# Reshaping a Three-Helix Contact Surface on a Saposin-Type Domain

One phenylalanine gave this target site its character: in the starting model, a leucine, a lysine and a methionine of the binder all converged on it. It belonged to a saposin B-type domain-containing protein from the liver fluke genus *Fasciola*, and the binder was an 83-residue helical miniprotein.

Target sequence: MNVQFTVVFLLFVFQQPDADVSPCEVCTMALDQLKKLLQIDAVKTEVEVLMKGVCAAFGPVKGLCEALVVKGIDIVFDLIQKQQPQDICAKIRLC

Starting binder sequence: NKEERIKEIKELLDEFLKEFEKKNGSEFAKEVKELFEKGADMISTSDDSKAKIVLALFILLLATENDLDFDLAIEIIRKIFGV

Backbone model:
Amino acid sequence: MNVQFTVVFLLFVFQQPDADVSPCEVCTMALDQLKKLLQIDAVKTEVEVLMKGVCAAFGPVKGLCEALVVKGIDIVFDLIQKQQPQDICAKIRLC
Amino acid sequence: NKEERIKEIKELLDEFLKEFEKKNGSEFAKEVKELFEKGADMISTSDDSKAKIVLALFILLLATENDLDFDLAIEIIRKIFGV
Repeated sequence: MNVQFTVVFLLFVFQQPDADVSPCEVCTMALDQLKKLLQIDAVKTEVEVLMKGVCAAFGPVKGLCEALVVKGIDIVFDLIQKQQPQDICAKIRLC
Repeated sequence: NKEERIKEIKELLDEFLKEFEKKNGSEFAKEVKELFEKGADMISTSDDSKAKIVLALFILLLATENDLDFDLAIEIIRKIFGV
């Protein structure tokens, strides 16, 4: 399984914890929390809407921004369900 | 410190996108460069965490789809989040 989209998801998680917690613990805890949230179908849609809202500031490249967001989120959500948090975090050098 | 971090991010993005341009041509690369410049400007003028996530998503997606330098992509993403 390709690890690159898992890293995008881990970076989503890093914005929530402060800098006092080790990157490995932040990464694994956040992926565990996300797996719980993915059991709720509406969560994926809400995340897409939230991230697409960022694209409003992109002006002429807004359409490219939105396309990449939707594609990336679909892949990341699928990947999180198939891999263990520790494996994902190790591949991106956080563990 | 924030200004220095953003400068490093922009420098690394320039290097990353040179590979992208070589593989995809100048016309498409120009649009992608504009995308990343807007993203970098957003994180330099505000600490919008959503913008950081969106920018990281683009870096990884492009690196994967175009077989670009993955170690460089990770380095840029770590600097975006300050880790």

The phenylalanine was target F58, met by binder L35, K38 and M42 on helix 2. Around it lay a largely greasy surface, including target L11, M51, V54, L68 and V69, which was covered mainly by the binder's helix 3. Two target cations broke the pattern: K71 faced binder E65, and R93 faced binder D71, each in a salt bridge. Every structure and every binding result described here was computed from modelled complexes; none was measured.

The starting binder served as the first template. A mutant replaced it only when its predicted binding improved.

## 1. K38S and S49G

K38S with S49G — call: worse, by prediction. The template stayed as it was. K38, on helix 2, had rested against target F58, while S49, near the start of helix 3, had no steady contact. The mutant's model gave no dependable placement for either new residue. Serine offered much less carbon surface than lysine to cover an aromatic ring, and glycine tends to loosen a helix; either could have contributed.

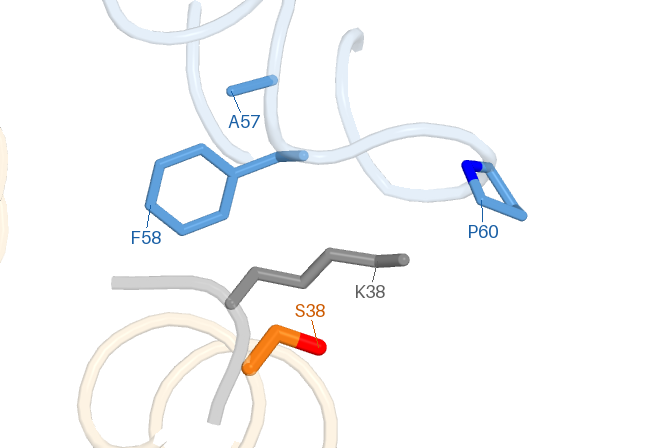
Binder K38S, with the old side chain in gray, the new one in orange and target A57, F58 and P60 in blue. These views use one predicted model apiece and draw its polar contacts as dashes; only those that persist from model to model count as bonds in the text.

## 2. E34Y and K50T

Here is the call for E34Y with K50T: predicted binding was about flat, and the template was kept. On helix 2, E34 had touched target V61; Y34 touched both P60 and V61. On helix 3, K50 had lain across target L50, M51 and V54, and the shorter T50 kept only L50 and V54. A wider contact at one position and a narrower one at the other may have roughly cancelled, though the pair could not be separated.

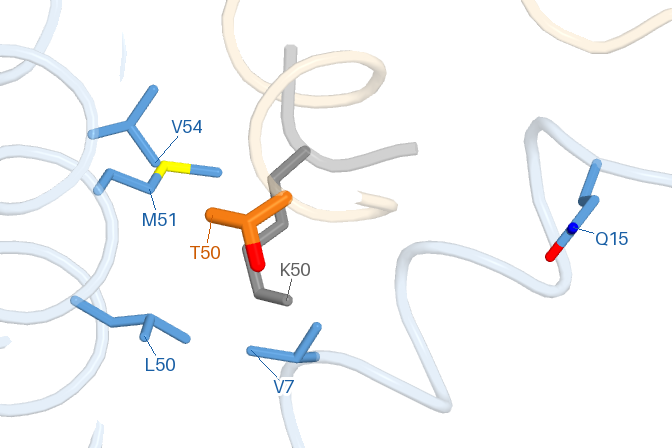
Binder K50T near target V7, Q15, L50, M51 and V54.

## 3. E31K and L61W

Bearing the E31K and L61W substitutions, the binder was predicted to bind the target less strongly, so the template did not change. E31, on helix 2, had only grazed target V61 and L64. L61, on helix 3, had packed against target L68. Neither replacement settled into a reliable modelled position. Tryptophan is far bulkier than leucine and may not have fitted, but the reversed charge at position 31 was an equally open explanation.

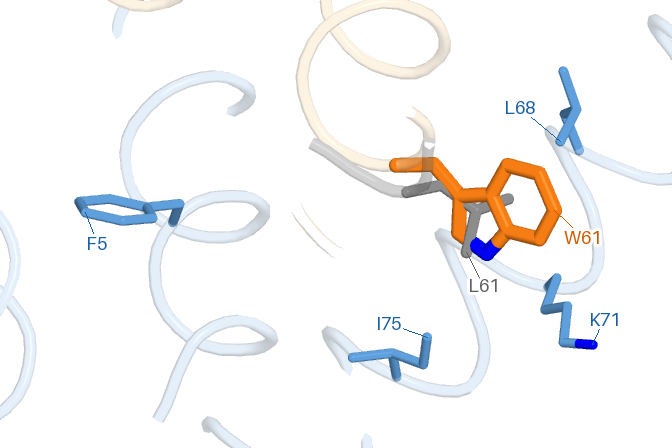
Binder L61W near target F5, L68, K71 and I75.

## 4. F70H, I77E, R78K and F81V

Swapping in F70H, I77E, R78K and F81V left the binder a weaker predicted partner for the target, and the template was retained. All four positions lay on helix 4. I77 and F81 had both packed on target L11, R78 had brushed target R93, and F70 had made no steady contact. No new contacts could be read with confidence. Placing a charged glutamate where isoleucine had met leucine was a plausible cost, but the four substitutions were never tested apart.

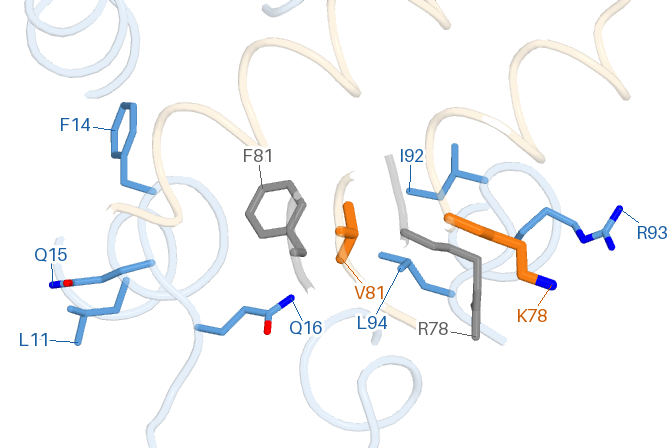
Binder F81V and R78K near target L11, F14, Q15, Q16, I92, R93 and L94.

## 5. K50E, A51I, E65R and R78E

Upon K50E, A51I, E65R and R78E, the complex with the target was predicted to form less readily. The template held. On helix 3, K50 had covered target L50, M51 and V54, A51 had skimmed V54, and E65 had formed the salt bridge with target K71. On helix 4, R78 had lightly touched target R93. The mutant's own contacts were not dependable. E65R set positive charge opposite a lysine, which should repel, although three other changes accompanied it.

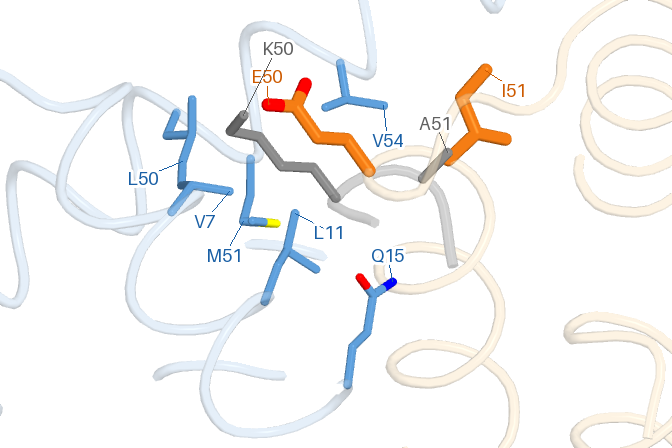
Binder K50E and A51I near target V7, L11, Q15, L50, M51 and V54.

## 6. G39Q and K50E

G39Q with K50E — call: worse, as modelled. The template was unchanged. G39, on helix 2, had just reached target F58, and K50 had packed along target L50, M51 and V54. The new side chains had no trustworthy placement. Glutamate brought a negative charge to a greasy patch with a shorter carbon chain than lysine's, a likely handicap, but the larger residue at position 39 may also have mattered.

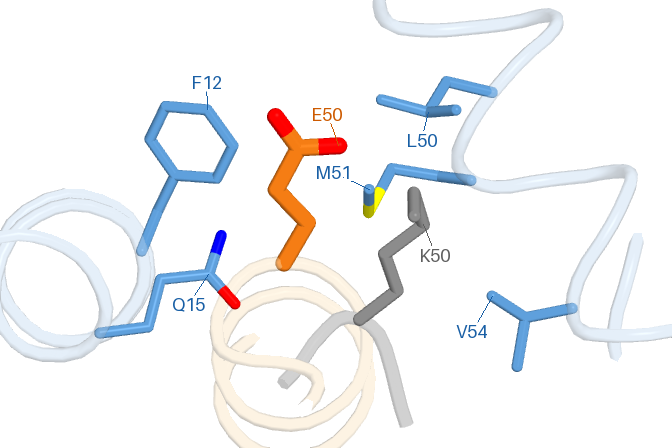
Binder K50E, laid onto the earlier design's pose, near target F12, Q15, L50, M51 and V54.

## 7. K38S and V83L

Here is the call for K38S with V83L: predicted binding was down, and the template remained in place. K38 had packed on target F58; V83, in the loop at the binder's far end, had made slight contact with target F14. Neither S38 nor L83 could be placed reliably. Serine's small, polar side chain was a poor substitute for the carbon chain of lysine beside phenylalanine, but the share owed to V83L was unknown.

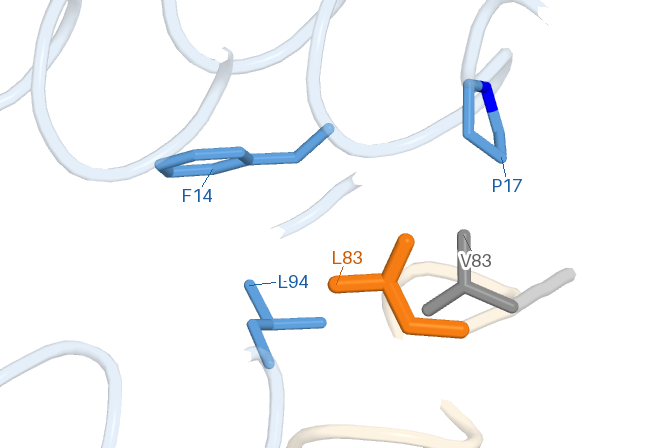
Binder V83L near target F14, P17 and L94.

## 8. L61M and V83I

Bearing the L61M and V83I substitutions, the binder was predicted to bind the target with about unchanged strength, so the template was kept. M61 held L61's contact with target L68 and added G72. I83 packed on target F14 and Q15, where V83 had only grazed F14, and the unchanged E65 gained a contact with I75. Both substitutions swapped one nonpolar side chain for another, consistent with a small effect; the contacts did not explain why the extra ones brought no gain.

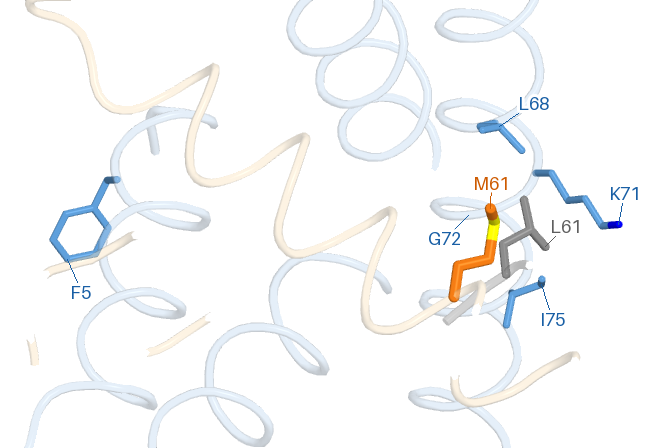
Binder L61M near target F5, L68, K71, G72 and I75.

## 9. E15R and L61A

Swapping in E15R and L61A left the binder a far stronger predicted partner for the target, and this mutant became the new template. Position 15, on helix 1, had no steady target contact before or after. A61 still packed on target L68 and also met K71. Nearby, K38 gained target V61, L57 gained I73 and L62 gained L68, while F58 of the binder lost V69. The smaller alanine may have let helix 3 settle better, but E15R was not tested separately.

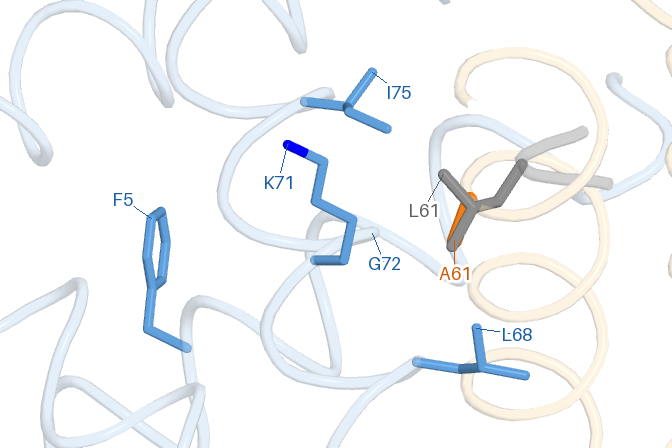
Binder L61A near target F5, L68, K71, G72 and I75.

## 10. F58Q and R78W

Upon F58Q and R78W, the complex with the target was predicted to form about as readily, and the template stayed. Binder F58, on helix 3, had packed on target F58, C65 and L68; Q58 kept only L68. R78 had hydrogen-bonded to the backbone of target I92 and R93, with its positive charge close to R93's. W78 kept the bond to I92 and packed on I92, R93 and L94. Aromatic packing at position 78 may have offset the contacts lost at 58.

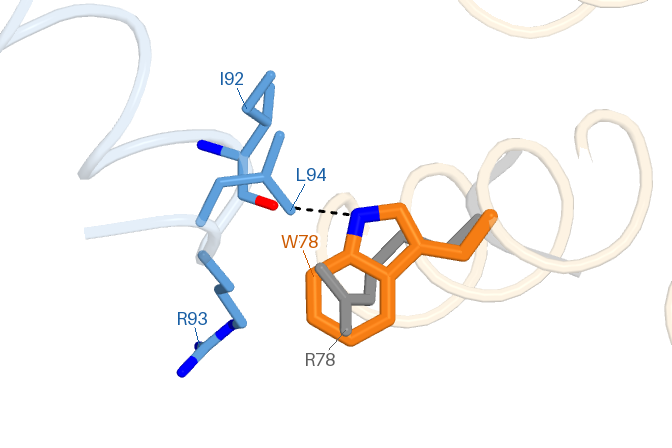
Binder R78W near target I92, R93 and L94.

## 11. F58V and L60I

F58V with L60I — call: better, by prediction. The mutant became the template. V58 touched only target L68, fewer residues than the phenylalanine before it. I60 packed on target I75 and V76, which L60 had barely reached. Around them, K50 gained target V54, V54 of the binder gained target F58, and L57 gained M51. The smaller valine may have let its neighbors approach, although L60I could equally have driven the gain.

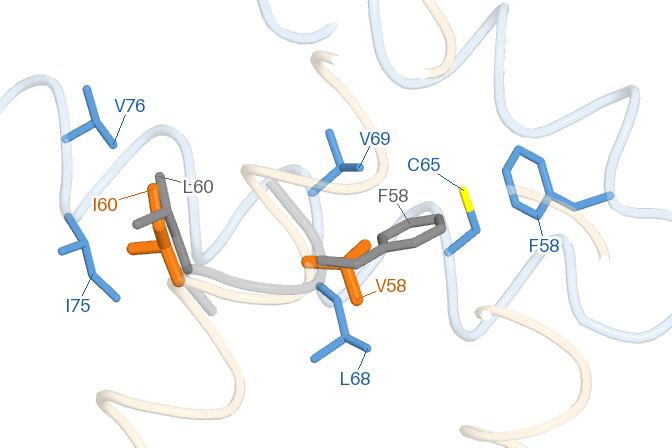
Binder F58V and L60I near target F58, C65, L68, V69, I75 and V76.

## 12. E31Q, I53F, L57F and V83I

Here is the call for E31Q, I53F, L57F and V83I: predicted binding was up, and all four substitutions passed into the template. Q31 touched target V61 and L64 as faintly as E31 had. F53 gave up M51, kept L11 and gained V7. F57 kept target M51, V69, G72 and I73 and added V76, while I83 held L94 as V83 had. Larger aromatic side chains suited this nonpolar surface, a reasonable source of the gain, but not an isolated one.

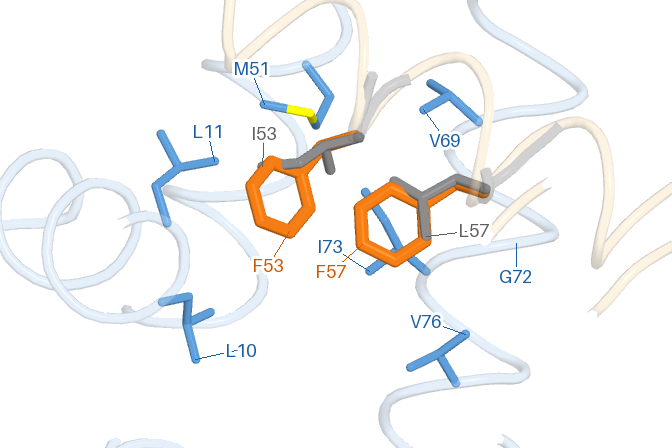
Binder L57F and I53F near target L10, L11, M51, V69, G72, I73 and V76.

## 13. V54F, E75K, R78M and F81Y

Bearing the V54F, E75K, R78M and F81Y substitutions, the binder was predicted to bind the target far less strongly. The template was retained. F54 lost target M51 but gained C65, and Y81 kept L11 and added Q15. On helix 4, E75 had grazed target R93, whereas K75 made no steady contact; M78 lost R78's hydrogen bonds to the backbone of I92 and R93. Loss of that polar anchoring was a plausible cause, not a proven one.

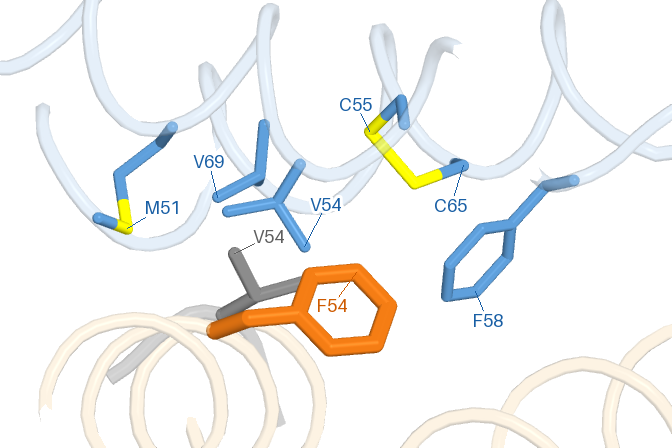
Binder V54F near target M51, V54, C55, F58, C65 and V69.

## 14. F28Y and K38A

Swapping in F28Y and K38A left the binder a roughly equal predicted partner for the target, and the template did not change. Y28 still packed on target L64, and A38 still packed on target F58, while the unchanged F53 lost V7. Both new residues could keep nonpolar contact, which fitted the near-level result. Alanine, unlike serine, carries no polar group.

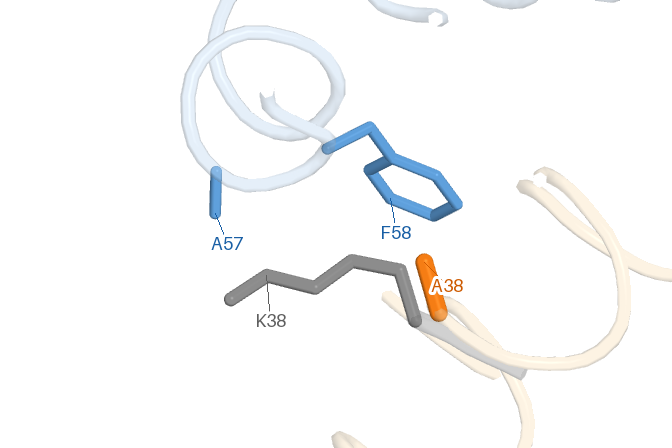
Binder K38A near target A57 and F58.

## 15. K50L and R78D

Upon K50L and R78D, the complex with the target was predicted to form less readily, and the template held. L50 of the binder kept target L50 and V54 but lost M51. D78 only skimmed target I92, without R78's hydrogen bonds to the backbone of I92 and R93. Aspartate's charge was opposite to R93's, yet its short side chain made no contact there, a likely weakness.

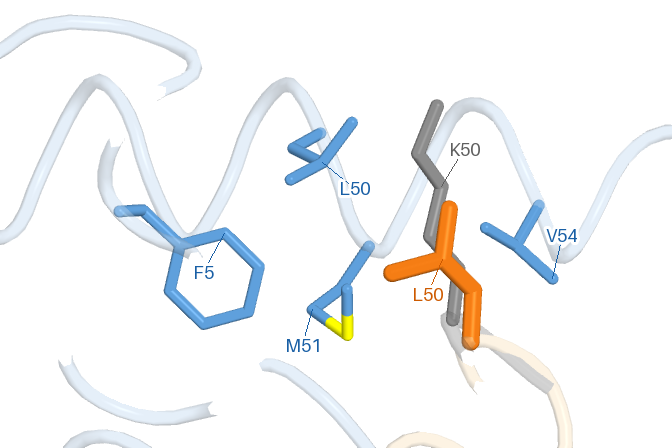
Binder K50L near target F5, L50, M51 and V54.

## 16. K38F and M42L

K38F with M42L — call: no clear difference, by prediction. The template stood. F38 packed on target F58, G59, P60 and V61, more than K38 had reached. L42 kept target A57 but lost F58, and F53 lost V7. These gains and losses may have balanced.

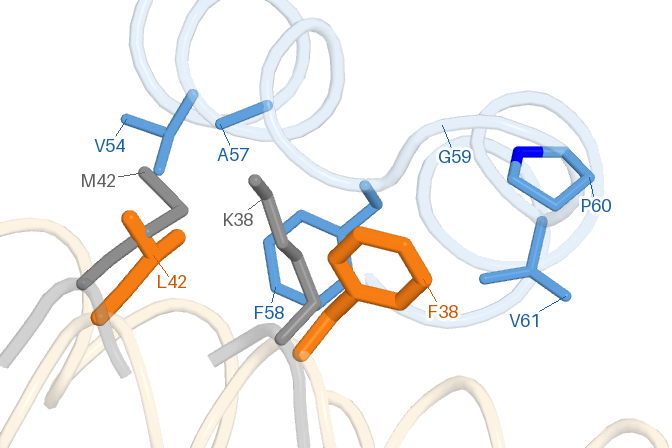
Binder K38F and M42L near target V54, A57, F58, G59, P60 and V61.

## The final design

The best design was the twelfth mutant, which carried E15R, E31Q, I53F, L57F, F58V, L60I, L61A and V83I relative to the start. Its binding was predicted to be far stronger than the starting binder's, with a confidently modelled interface.

Final binder sequence: NKEERIKEIKELLDRFLKEFEKKNGSEFAKQVKELFEKGADMISTSDDSKAKFVLAFVIIALATENDLDFDLAIEIIRKIFGI

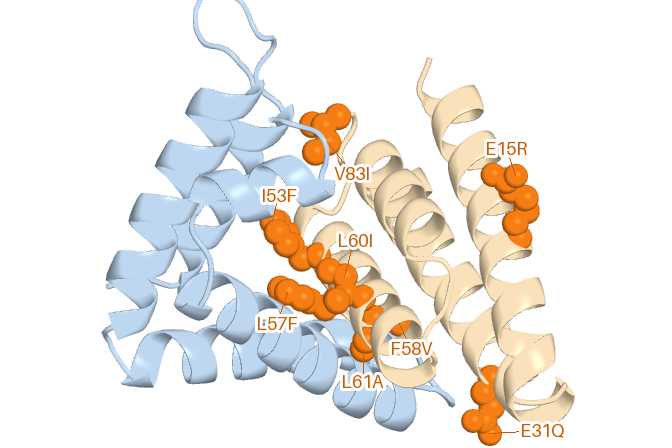
The whole final complex, with the target in pale blue, the binder in pale orange and the side chains that differ from the start as orange spheres.

## What this target wants from a binder

The predictions favored a nonpolar helix 3 with bulk in selected places. Phenylalanine at 53 and 57 covered target V7, L11, M51, V69, G72, I73 and V76, while valine at 58, isoleucine at 60 and alanine at 61 fitted against L68, K71, I75 and V76. These residues arrived in groups, so their separate worth stayed uncertain. At 61, tryptophan appeared in a weaker mutant, methionine in a neutral one and alanine in a much stronger one, a trend favoring small size.

On helix 2, L35 and M42 met target F58. Position 38 tolerated lysine, alanine or phenylalanine, but serine appeared only in weaker mutants. At 50, lysine was the safest choice: threonine came out level, whereas glutamate and leucine appeared in weaker combinations.

On helix 4, D71 paired with target R93, and position 78 favored arginine, or perhaps tryptophan, able to hydrogen-bond to the target's backbone. Lysine, glutamate, methionine and aspartate there all coincided with losses, though always beside other changes. The predictions therefore advised against acids at 50 and 78, serine at 38 and excess bulk at 61.